# Mutations in an antibody Fv modelled against a DUF2188 domain-containing protein

The target was a DUF2188 domain-containing protein, possibly a single domain of it. Its site comprised one face of a helix, the loop that follows, and neighbouring strands.

Target sequence: MSIFATITDLSSGEVIERLGPFESATEGRTACAKAAGAVLMWQRAGYSWEAKEGGRVYQVPRDTVLEPEQE

Starting Fv: VH: QVQLQQSGAEVKKPGESLKISCKGSGYSFTSYFIGWVRQMPGKGLEWMGIIYPRTSKTRYSPSFQGQVTISADKSISTAYMQWSSLKASDTAMYYCARQGEYGLPSRSSDDDDGGIIWGQGTMVTVSS VL: DIQMTQSPSTLSASVGDRVTITCRASQSIDIDLAWYQQKPGKAPKLLIYQSSILQSGVPSRFSGSESGTEFTLTISSLQPDDFATYYCQQLYDFPFTFGQGTKLEIK

Predicted starting complex, target first:
């Protein structure tokens, strides 16, 4: 499964950059922190992780590894 | 050298207030979370909450929400935990820990200590 | 909240034994799990982060692995210095919950 992170300008809503591919949401969130130069305080936002820092919004799709009961 | 230095042990009576401290040195204090962990005598570790000193944003474990206040003064690289009215059941060791995302610092050094560094602990004893 | 169920609660073993300690997450946590060692009167010490990455300075007899929501800490040949209590912690989502701990006693 390929995961891509999205960096969006908070004020304009424009996509600044996409990062990836990643094998997991953990890799994606780590790459976003590197891009931000800061730790990011992630929250769930639907099916994605979301963090806001320095006038930017960072979004990473949640890991699609399914819980056992979904089988 | 990266260190978290915690304030000294406290002996208090029920109903008293308390503020304990955690001072970071040897790193950029505003670049990492500071988390707090309780360990009651003879018991396991309990995660209490976290603060991002850059923004003062906090998250609490539901078990501790409304029971304590976590704060930070980034100008002196110090995080705090406060009780407004201590109970005997607050008797425990309290640790602060520097936390990065998923154990890593934001600046992506693969040779960092997973971003996690522990303070030495502050023993709080609350008794009549 | 994500519950971390750690087993066994107590483990007795001899020097030289291979031992395993398990944590099971109540939901997917990717690989966002840390293992700690704690000796009496001391702060916890990080052993492993991201489920399998060995912390600098930790002996290579310690290793971590995962399968689905089950995470395992292994000590390949137990040494006298390894008696301690071991904890897992998930770092996937707030609150960052710990397992209940495993006390490793060396005979």
């Amino acid at each position: 499964m390929s995961i891509f992170a999205t960096i969006t300008d908070l004020s304009s809503g424009e996509v600044i950059e996409r990062l990836g591919p990643f094998e997991s949401a953990t890799e994606g969130r780590t790459a976003c922190a590197k891009a931000a130069g800061a730790v990011l305080m992630w929250q769930r936002a639907g099916y994605s992780w979301e963090a806001k820092e320095g006038g930017r919004v960072y979004q990473v799709p949640r890991d699609t590894v399914l819980e056992p009961e979904q089988e | 050298q990266v260190q978290l230095q915690q304030s000294g042990a406290e002996v208090k009576k029920p109903g008293e207030s308390l503020k304990i401290s955690c001072k970071g040195s040897g790193y950029s204090f505003t670049s990492y979370f500071i988390g707090w962990v309780r360990q009651m005598p003879g018991k396991g570790l309990e995660w209490m909450g976290i603060i991002y000193p850059r923004t003062s944003k906090t998250r609490y474990s539901p078990s501790f929400q409304g029971q304590v206040t976590i704060s930070a003064d980034k100008s002196i690289s110090t995080a705090y935990m406060q009780w407004s009215s201590l109970k005997a059941s607050d008797t425990a060791m309290y640790y602060c820990a520097r936390q990065g995302e998923y154990g890593l610092p934001s600046r992506s050094s693969d040779d960092d200590d997973g971003g996690i560094i522990w303070g030495q602990g502050t023993m709080v004893t609350v008794s009549s | 909240d994500i519950q971390m169920t750690q087993s066994p609660s107590t483990l007795s073993a001899s020097v030289g034994d291979r031992v395993t300690i398990t944590c099971r997450a109540s939901q997917s946590i990717d690989i966002d799990l840390a293992w700690y060692q704690q000796k009496p009167g001391k702060a916890p010490k990080l052993l492993i982060y991201q489920s399998s990455i060995l912390q600098s300075g930790v002996p290579s007899r310690f290793s971590g692995s995962e399968s689905g929501t089950e995470f395992t800490l292994t000590i390949s040949s137990l040494q006298p210095d390894d008696f301690a209590t071991y904890y897992c912690q998930q770092l996937y989502d707030f609150p960052f919950t710990f397992g209940q701990g495993t006390k490793l006693e060396i005979k």

Heavy- and light-chain residues carry the prefixes H: and L:, and target residues carry none. Numbering is sequential along each chain and follows no antibody scheme. All structures were modelled, so every effect on binding should be read as a prediction, not a measurement.

In the starting complex, the heavy chain covered the hydrophobic loop residues V39, L40, M41 and W42, and reached R29 and E53. The light chain met T26 and R29 on the helix, and R44 and W49 on the strands. Each step mutated the best design so far, called the parent, and was compared with it.

## Step 1: L:D30->N

With L:D30->N in CDR-L1, predicted affinity was far lower. The aspartate had hydrogen-bonded to the side chain and backbone of T26, despite lying near the like-charged D63. Asparagine removed that charge, yet the variant could not be placed reliably on the target, leaving the cause unresolved. The parent was kept.

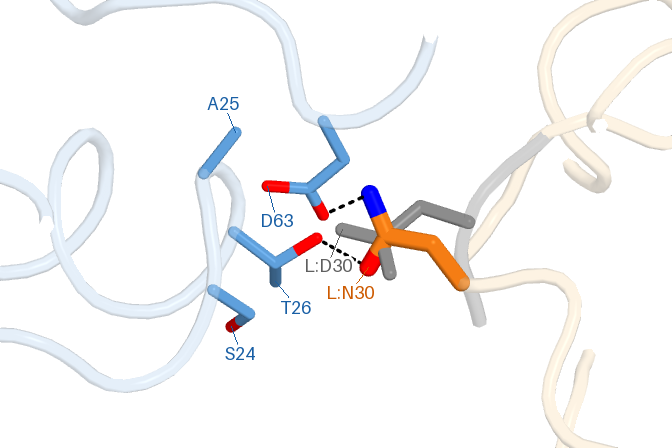
L:D30->N near S24, T26 and D63, with the old side chain gray, the new one orange and target residues blue. The close-ups each come from a single predicted structure, whose polar contacts are dashed; some don't hold up in repeat predictions, and the text doesn't count them.

## Step 2: L:D93->L

The CDR-L3 mutation L:D93->L was predicted to be very harmful and was dropped. The aspartate had formed a salt bridge with R44 and rested against W49. Leucine cannot pair with arginine, which may explain the result, although the modelled complex was too uncertain to show new contacts.

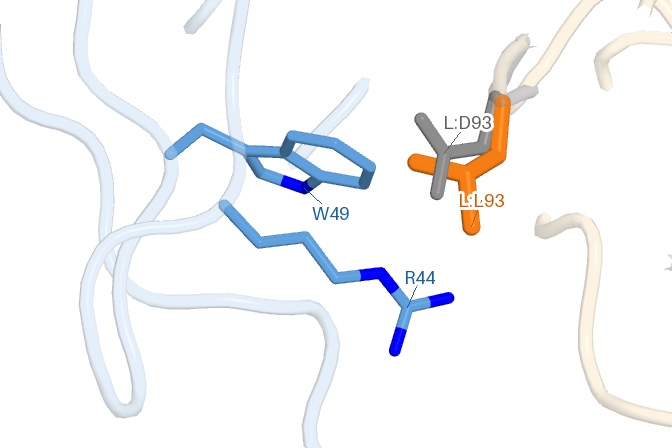
L:D93->L beside R44 and W49, with the variant laid onto the parent's pose.

## Step 3: H:S31->I/H:Y32->N/H:Y102->F

Predicted affinity was essentially unchanged by H:S31->I/H:Y32->N/H:Y102->F. In CDR-H1, H:I31 gained contact with A38 and a main-chain hydrogen bond to V39, while H:N32 remained peripheral. In CDR-H3, H:F102 still lay against R29 and W42 but, lacking a hydroxyl, lost the hydrogen bond to R29. H:Y52 also engaged E53. Gains and losses may have cancelled, and the parent was retained.

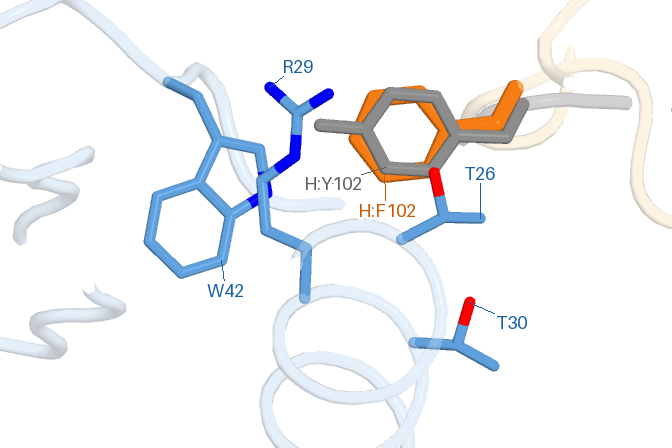
H:Y102->F among T26, R29, T30 and W42.

## Step 4: H:K57->E

H:K57->E in CDR-H2 gave far higher predicted affinity and became the parent. Both lysine and glutamate lay against M41, so the direct contact did not explain the gain. Elsewhere, H:D110 formed a salt bridge with K34, and H:Y102 hydrogen-bonded to the W42 backbone. The charge reversal may have helped the heavy chain settle on a site bearing several basic residues.

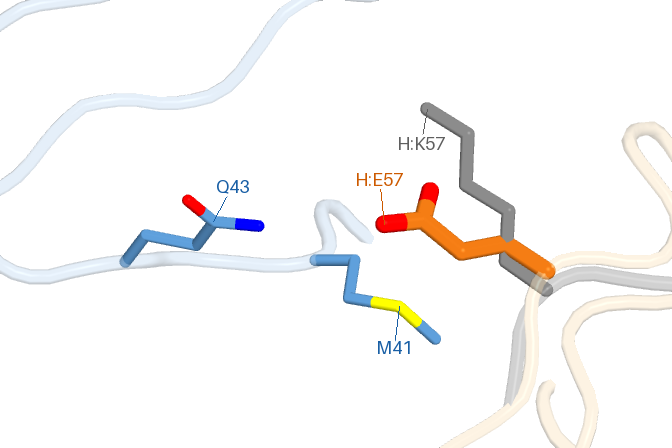
H:K57->E next to M41 and Q43.

## Step 5: H:F33->Y/L:D30->K

The pair H:F33->Y/L:D30->K was predicted to be strongly harmful and was discarded. H:F33 in CDR-H1 had covered V39 and M41, while L:D30 had hydrogen-bonded to S24 and T26. No dependable binding geometry emerged. Either a hydroxyl on the nonpolar patch or the loss of the short hydrogen-bond acceptor could have been responsible.

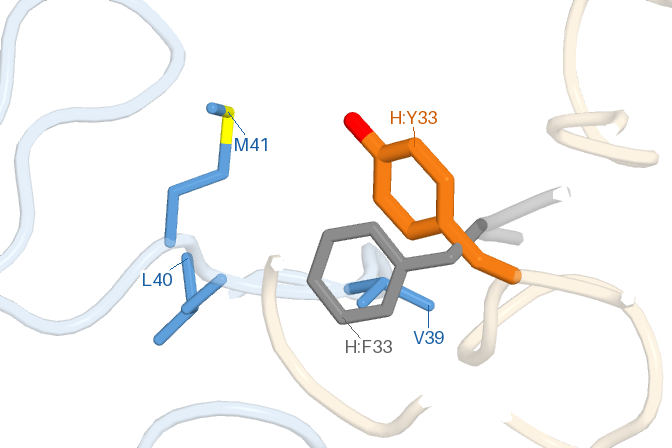
H:F33->Y beside V39, L40 and M41.

## Step 6: H:G100->T/H:Y102->L

Predicted affinity was higher with H:G100->T/H:Y102->L, and both CDR-H3 mutations were carried forward. Threonine supplied a side chain against V39, which glycine had only grazed. Leucine kept the contact with R29 but gave up those with W42. H:F33 reached L40 and H:R59 bonded to the M41 backbone, although H:E101 lost a hydrogen bond to W42. Closer packing on the hydrophobic loop plausibly outweighed the losses, but neither mutation was tested alone.

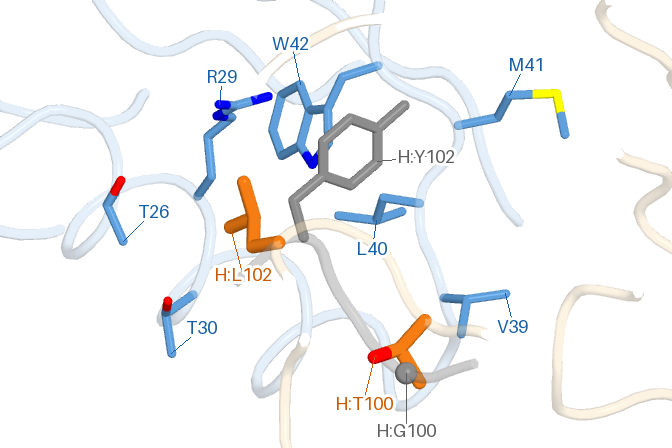
H:G100->T/H:Y102->L with R29, V39, W42 and neighbouring target residues.

## Step 7: H:L104->Y

H:L104->Y in CDR-H3 was predicted to be harmful, so the parent stayed. Leucine had rested on T30, whereas tyrosine lay against A33, a turn further along the helix. In this setting, the larger ring apparently gained too little there to repay the loss of T30.

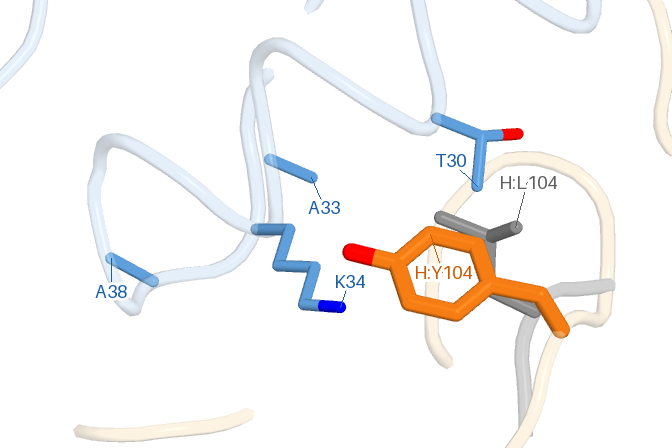
H:L104->Y near T30, A33, K34 and A38.

## Step 8: H:E101->G

After H:E101->G, predicted affinity was much lower, and the mutation was rejected. This CDR-H3 glutamate had lain along V39, L40 and W42 and hydrogen-bonded to the L40 backbone. Glycine made no lasting contact, and the Fv shifted, gaining backbone bonds at V39 but losing those from H:R59 to M41 and W42. The glutamate probably served as an anchor, combining an aliphatic stem with a polar tip.

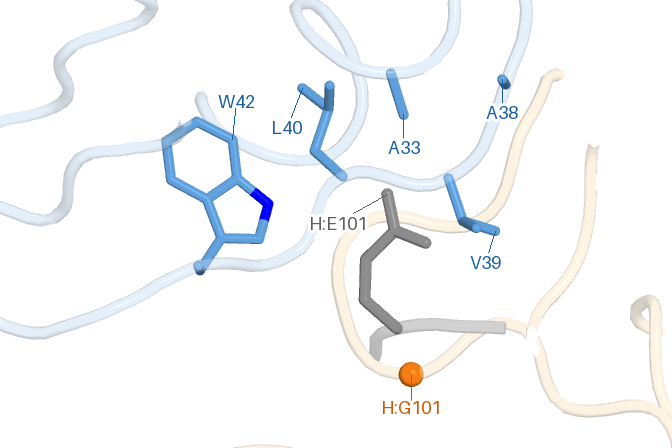
H:E101->G among A33, V39, L40 and W42.

## Step 9: L:D32->E

The conservative CDR-L1 mutation L:D32->E lowered predicted affinity and was not kept. Both acids touched and hydrogen-bonded to T26, but only aspartate formed a salt bridge with R29. The extra methylene probably carried the carboxylate out of position.

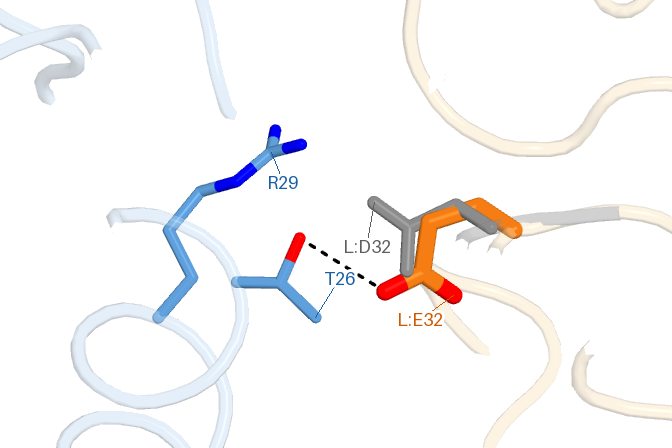
L:D32->E beside T26 and R29.

## Step 10: H:F33->D/L:F94->Y

H:F33->D/L:F94->Y was predicted to be severely harmful and was set aside. H:F33 had covered V39, L40 and M41, and L:F94 in CDR-L3 had also met M41. The variant had no trustworthy placement. A carboxylate facing nonpolar side chains was a plausible cost, but its effect could not be separated from that of the tyrosine.

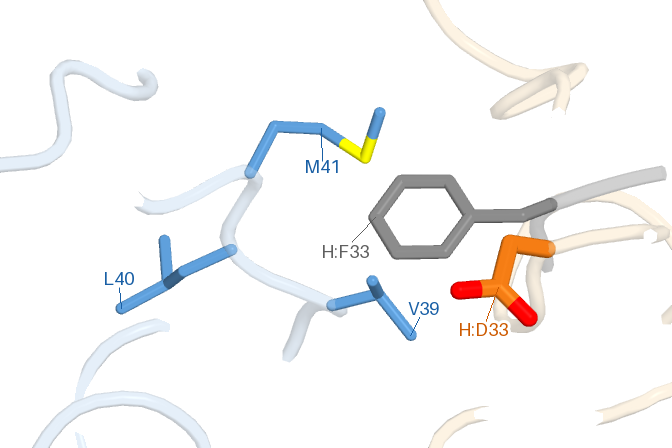
H:F33->D with V39, L40 and M41.

## Step 11: H:L102->F/L:D93->E/L:F94->M

The combination H:L102->F/L:D93->E/L:F94->M had lower predicted affinity than the parent, which was retained. H:F102 still touched R29, and L:E93 preserved both the R44 salt bridge and the W49 contact. However, L:M94 scarcely reached M41, and H:L104 left T30. The cost therefore seemed to lie in packing more than in charge pairing.

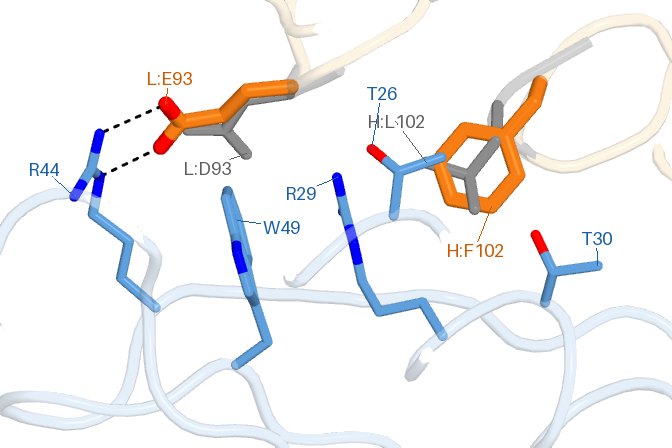
H:L102->F/L:D93->E with R29, T30, R44 and W49.

## Step 12: H:E57->Q/H:L104->M/L:F94->L

Predicted affinity was lower for H:E57->Q/H:L104->M/L:F94->L, and none of these was adopted. Glutamine stayed against M41, but H:M104 only brushed T30, and L:L94 only brushed M41 and W42. H:R59 also lost its bond to the M41 backbone. As in step 11, a nonaromatic replacement for L:F94 covered M41 poorly, though the other mutations may have contributed.

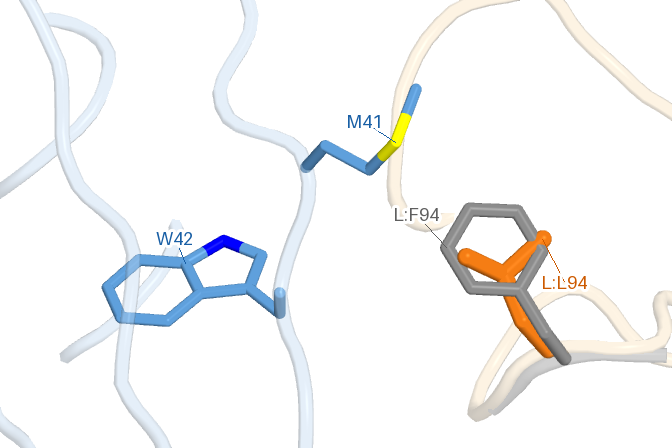
L:F94->L next to M41 and W42.

## Step 13: H:Y52->K/H:L104->Y/H:R107->P

Together, H:Y52->K/H:L104->Y/H:R107->P were predicted to be helpful, and the variant became the parent. In CDR-H2, H:K52 exchanged tyrosine's packing against V39 for a hydrogen bond to its backbone and a salt bridge with E53. In CDR-H3, H:Y104 spanned T30 and A33, and the compact H:P107 settled on G37 and A38, where arginine had made little contact. H:S31 gained a main-chain bond to V39, while some contacts with L40 and M41 were lost. Since H:L104->Y alone had been unfavorable, the gain presumably depended on one or both of its partners.

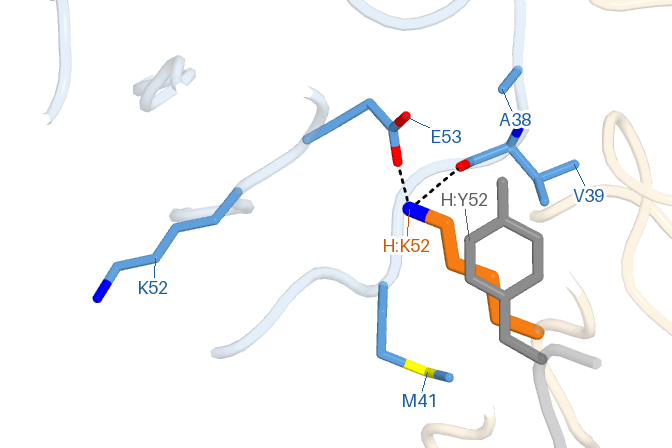
H:Y52->K near the target's V39, M41, K52 and E53.

## Step 14: H:Y32->Q

H:Y32->Q in CDR-H1 made predicted affinity far lower and was rejected. Neither side chain did more than graze V39. However, H:S31 lost its main-chain bond to V39, and H:E101 lost its V39 contact and its bond to the L40 backbone. The ring may have braced these neighbours in this parent. Asparagine had been tolerated in step 3 alongside other mutations, so any such role seemed to depend on context.

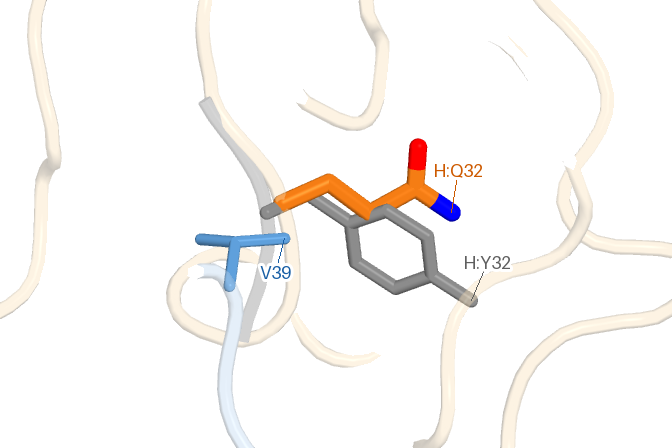
H:Y32->Q beside V39.

## Step 15: H:E101->A/H:S106->R/L:D32->E

H:E101->A/H:S106->R/L:D32->E was predicted to be very harmful, leaving the parent in place. Alanine reduced the glutamate's network with V39, L40 and W42 to a faint contact with L40. H:R106 in CDR-H3 lost the bond that the serine's backbone had made to K34, and L:E32 touched T26 without hydrogen-bonding to it. The result agreed with steps 8 and 9, although the share of each mutation was unknown.

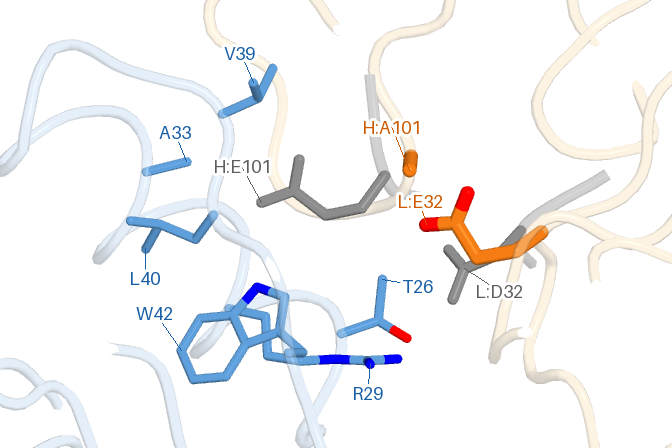
H:E101->A/L:D32->E with T26, R29, V39, L40 and W42.

## Step 16: H:F33->W/L:Y92->D

Much lower predicted affinity followed H:F33->W/L:Y92->D, and the pair was dropped. Tryptophan still covered V39 and M41. In CDR-L3, L:D92 kept its backbone bond to R29 and added a salt bridge to it, as did L:D32, but the aromatic contact with W49 disappeared. The new ion pairs apparently could not offset that loss, the bulk of tryptophan, or both.

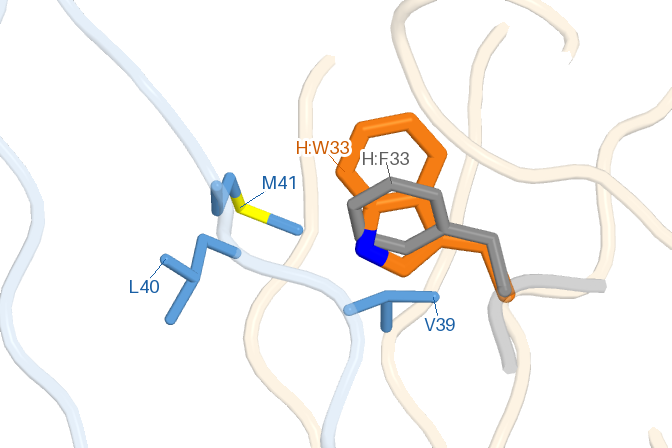
H:F33->W against V39, L40 and M41.

## Step 17: L:D30->H/L:D93->L

For L:D30->H/L:D93->L, predicted affinity was far lower, and the parent stood. The Fv shifted, with histidine meeting G46 instead of T26. Leucine lost R44 and W49 and merely skimmed Q43, while H:R59 lost its bond to the W42 backbone. Together with steps 1 and 2, this suggested that these aspartates held the light chain in register.

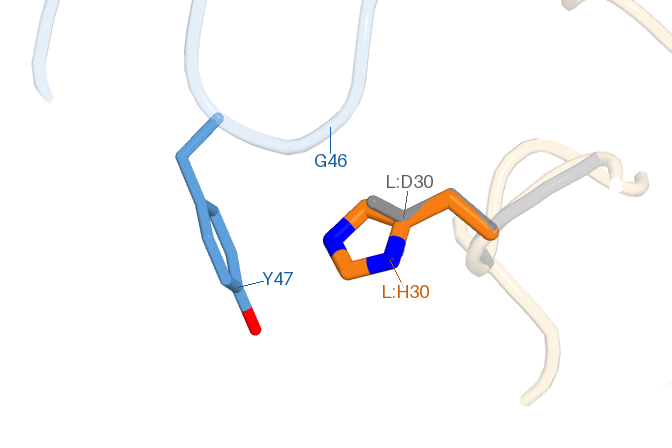
L:D30->H near G46 and Y47, with the parent laid onto the new pose.

## Step 18: H:S31->D/H:R54->L/H:S106->K

The set H:S31->D/H:R54->L/H:S106->K was predicted to be harmful and was not adopted. H:D31 lost the main-chain bond to V39, H:L54 in CDR-H2 could not replace the salt bridge with E53, and H:K106 lost the backbone bond to K34. H:E101 also loosened its hold on V39 and L40. New packing by H:F33 and H:K52 seemed insufficient to make up for these polar contacts.

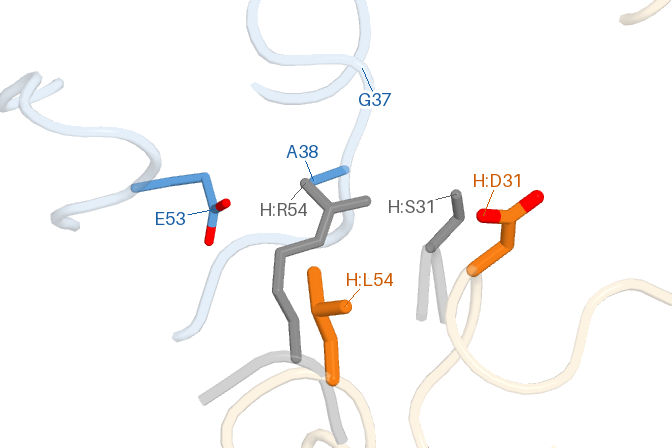
H:S31->D/H:R54->L with G37, A38 and E53.

## The resulting design and the target's preferences

The best design came from step 13 and carried H:Y52->K/H:K57->E/H:G100->T/H:Y102->L/H:L104->Y/H:R107->P, with the light chain unchanged. Its predicted affinity was far higher than that of the starting Fv, and its interface was modelled with confidence.

Final Fv: VH: QVQLQQSGAEVKKPGESLKISCKGSGYSFTSYFIGWVRQMPGKGLEWMGIIKPRTSETRYSPSFQGQVTISADKSISTAYMQWSSLKASDTAMYYCARQTELGYPSPSSDDDDGGIIWGQGTMVTVSS VL: DIQMTQSPSTLSASVGDRVTITCRASQSIDIDLAWYQQKPGKAPKLLIYQSSILQSGVPSRFSGSESGTEFTLTISSLQPDDFATYYCQQLYDFPFTFGQGTKLEIK

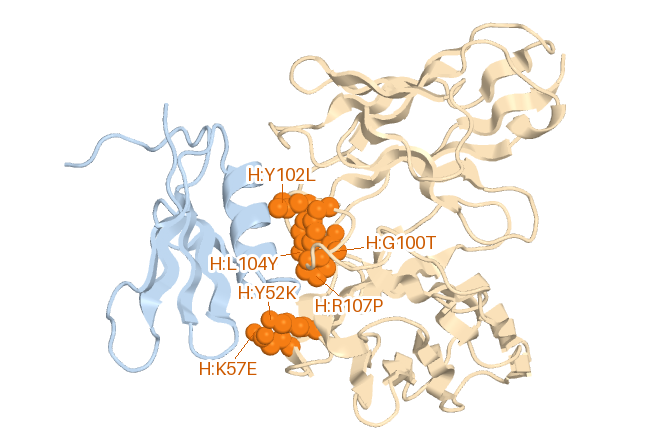
The whole final complex, with the target pale blue, the binder pale orange and side chains that differ from the start as orange spheres.

The predictions favored a binder that covered the side chains of the V39 to W42 loop while hydrogen-bonding to its backbone. H:F33, H:I50, H:T100 and L:F94 supplied nonpolar surface, and H:S31, H:K52, H:R59 and H:E101 supplied the backbone bonds. Glutamate was strongly preferred to lysine at heavy position 57, although its own contacts did not show why.

Around that core, the favored design placed the basic H:K52 and H:R54 at E53, the acidic L:D93 at R44, and the aromatic L:Y92 at W49. The helix was best met by the short acids L:D30 and L:D32 at T26, with packing from H:L102 and H:Y104, while H:P107 covered the start of the loop. The side chains introduced at heavy positions 52, 100, 102, 104 and 107 were favored only in combinations.

The predictions argued against truncating H:E101, lengthening L:D32, or removing the charge of L:D93 or L:D30, even though the latter lay near D63. Every variant that replaced H:F33 or L:F94 also fared worse, though always with other mutations present. Finally, they favored keeping H:Y32, which hardly met the target but appeared to support residues that did.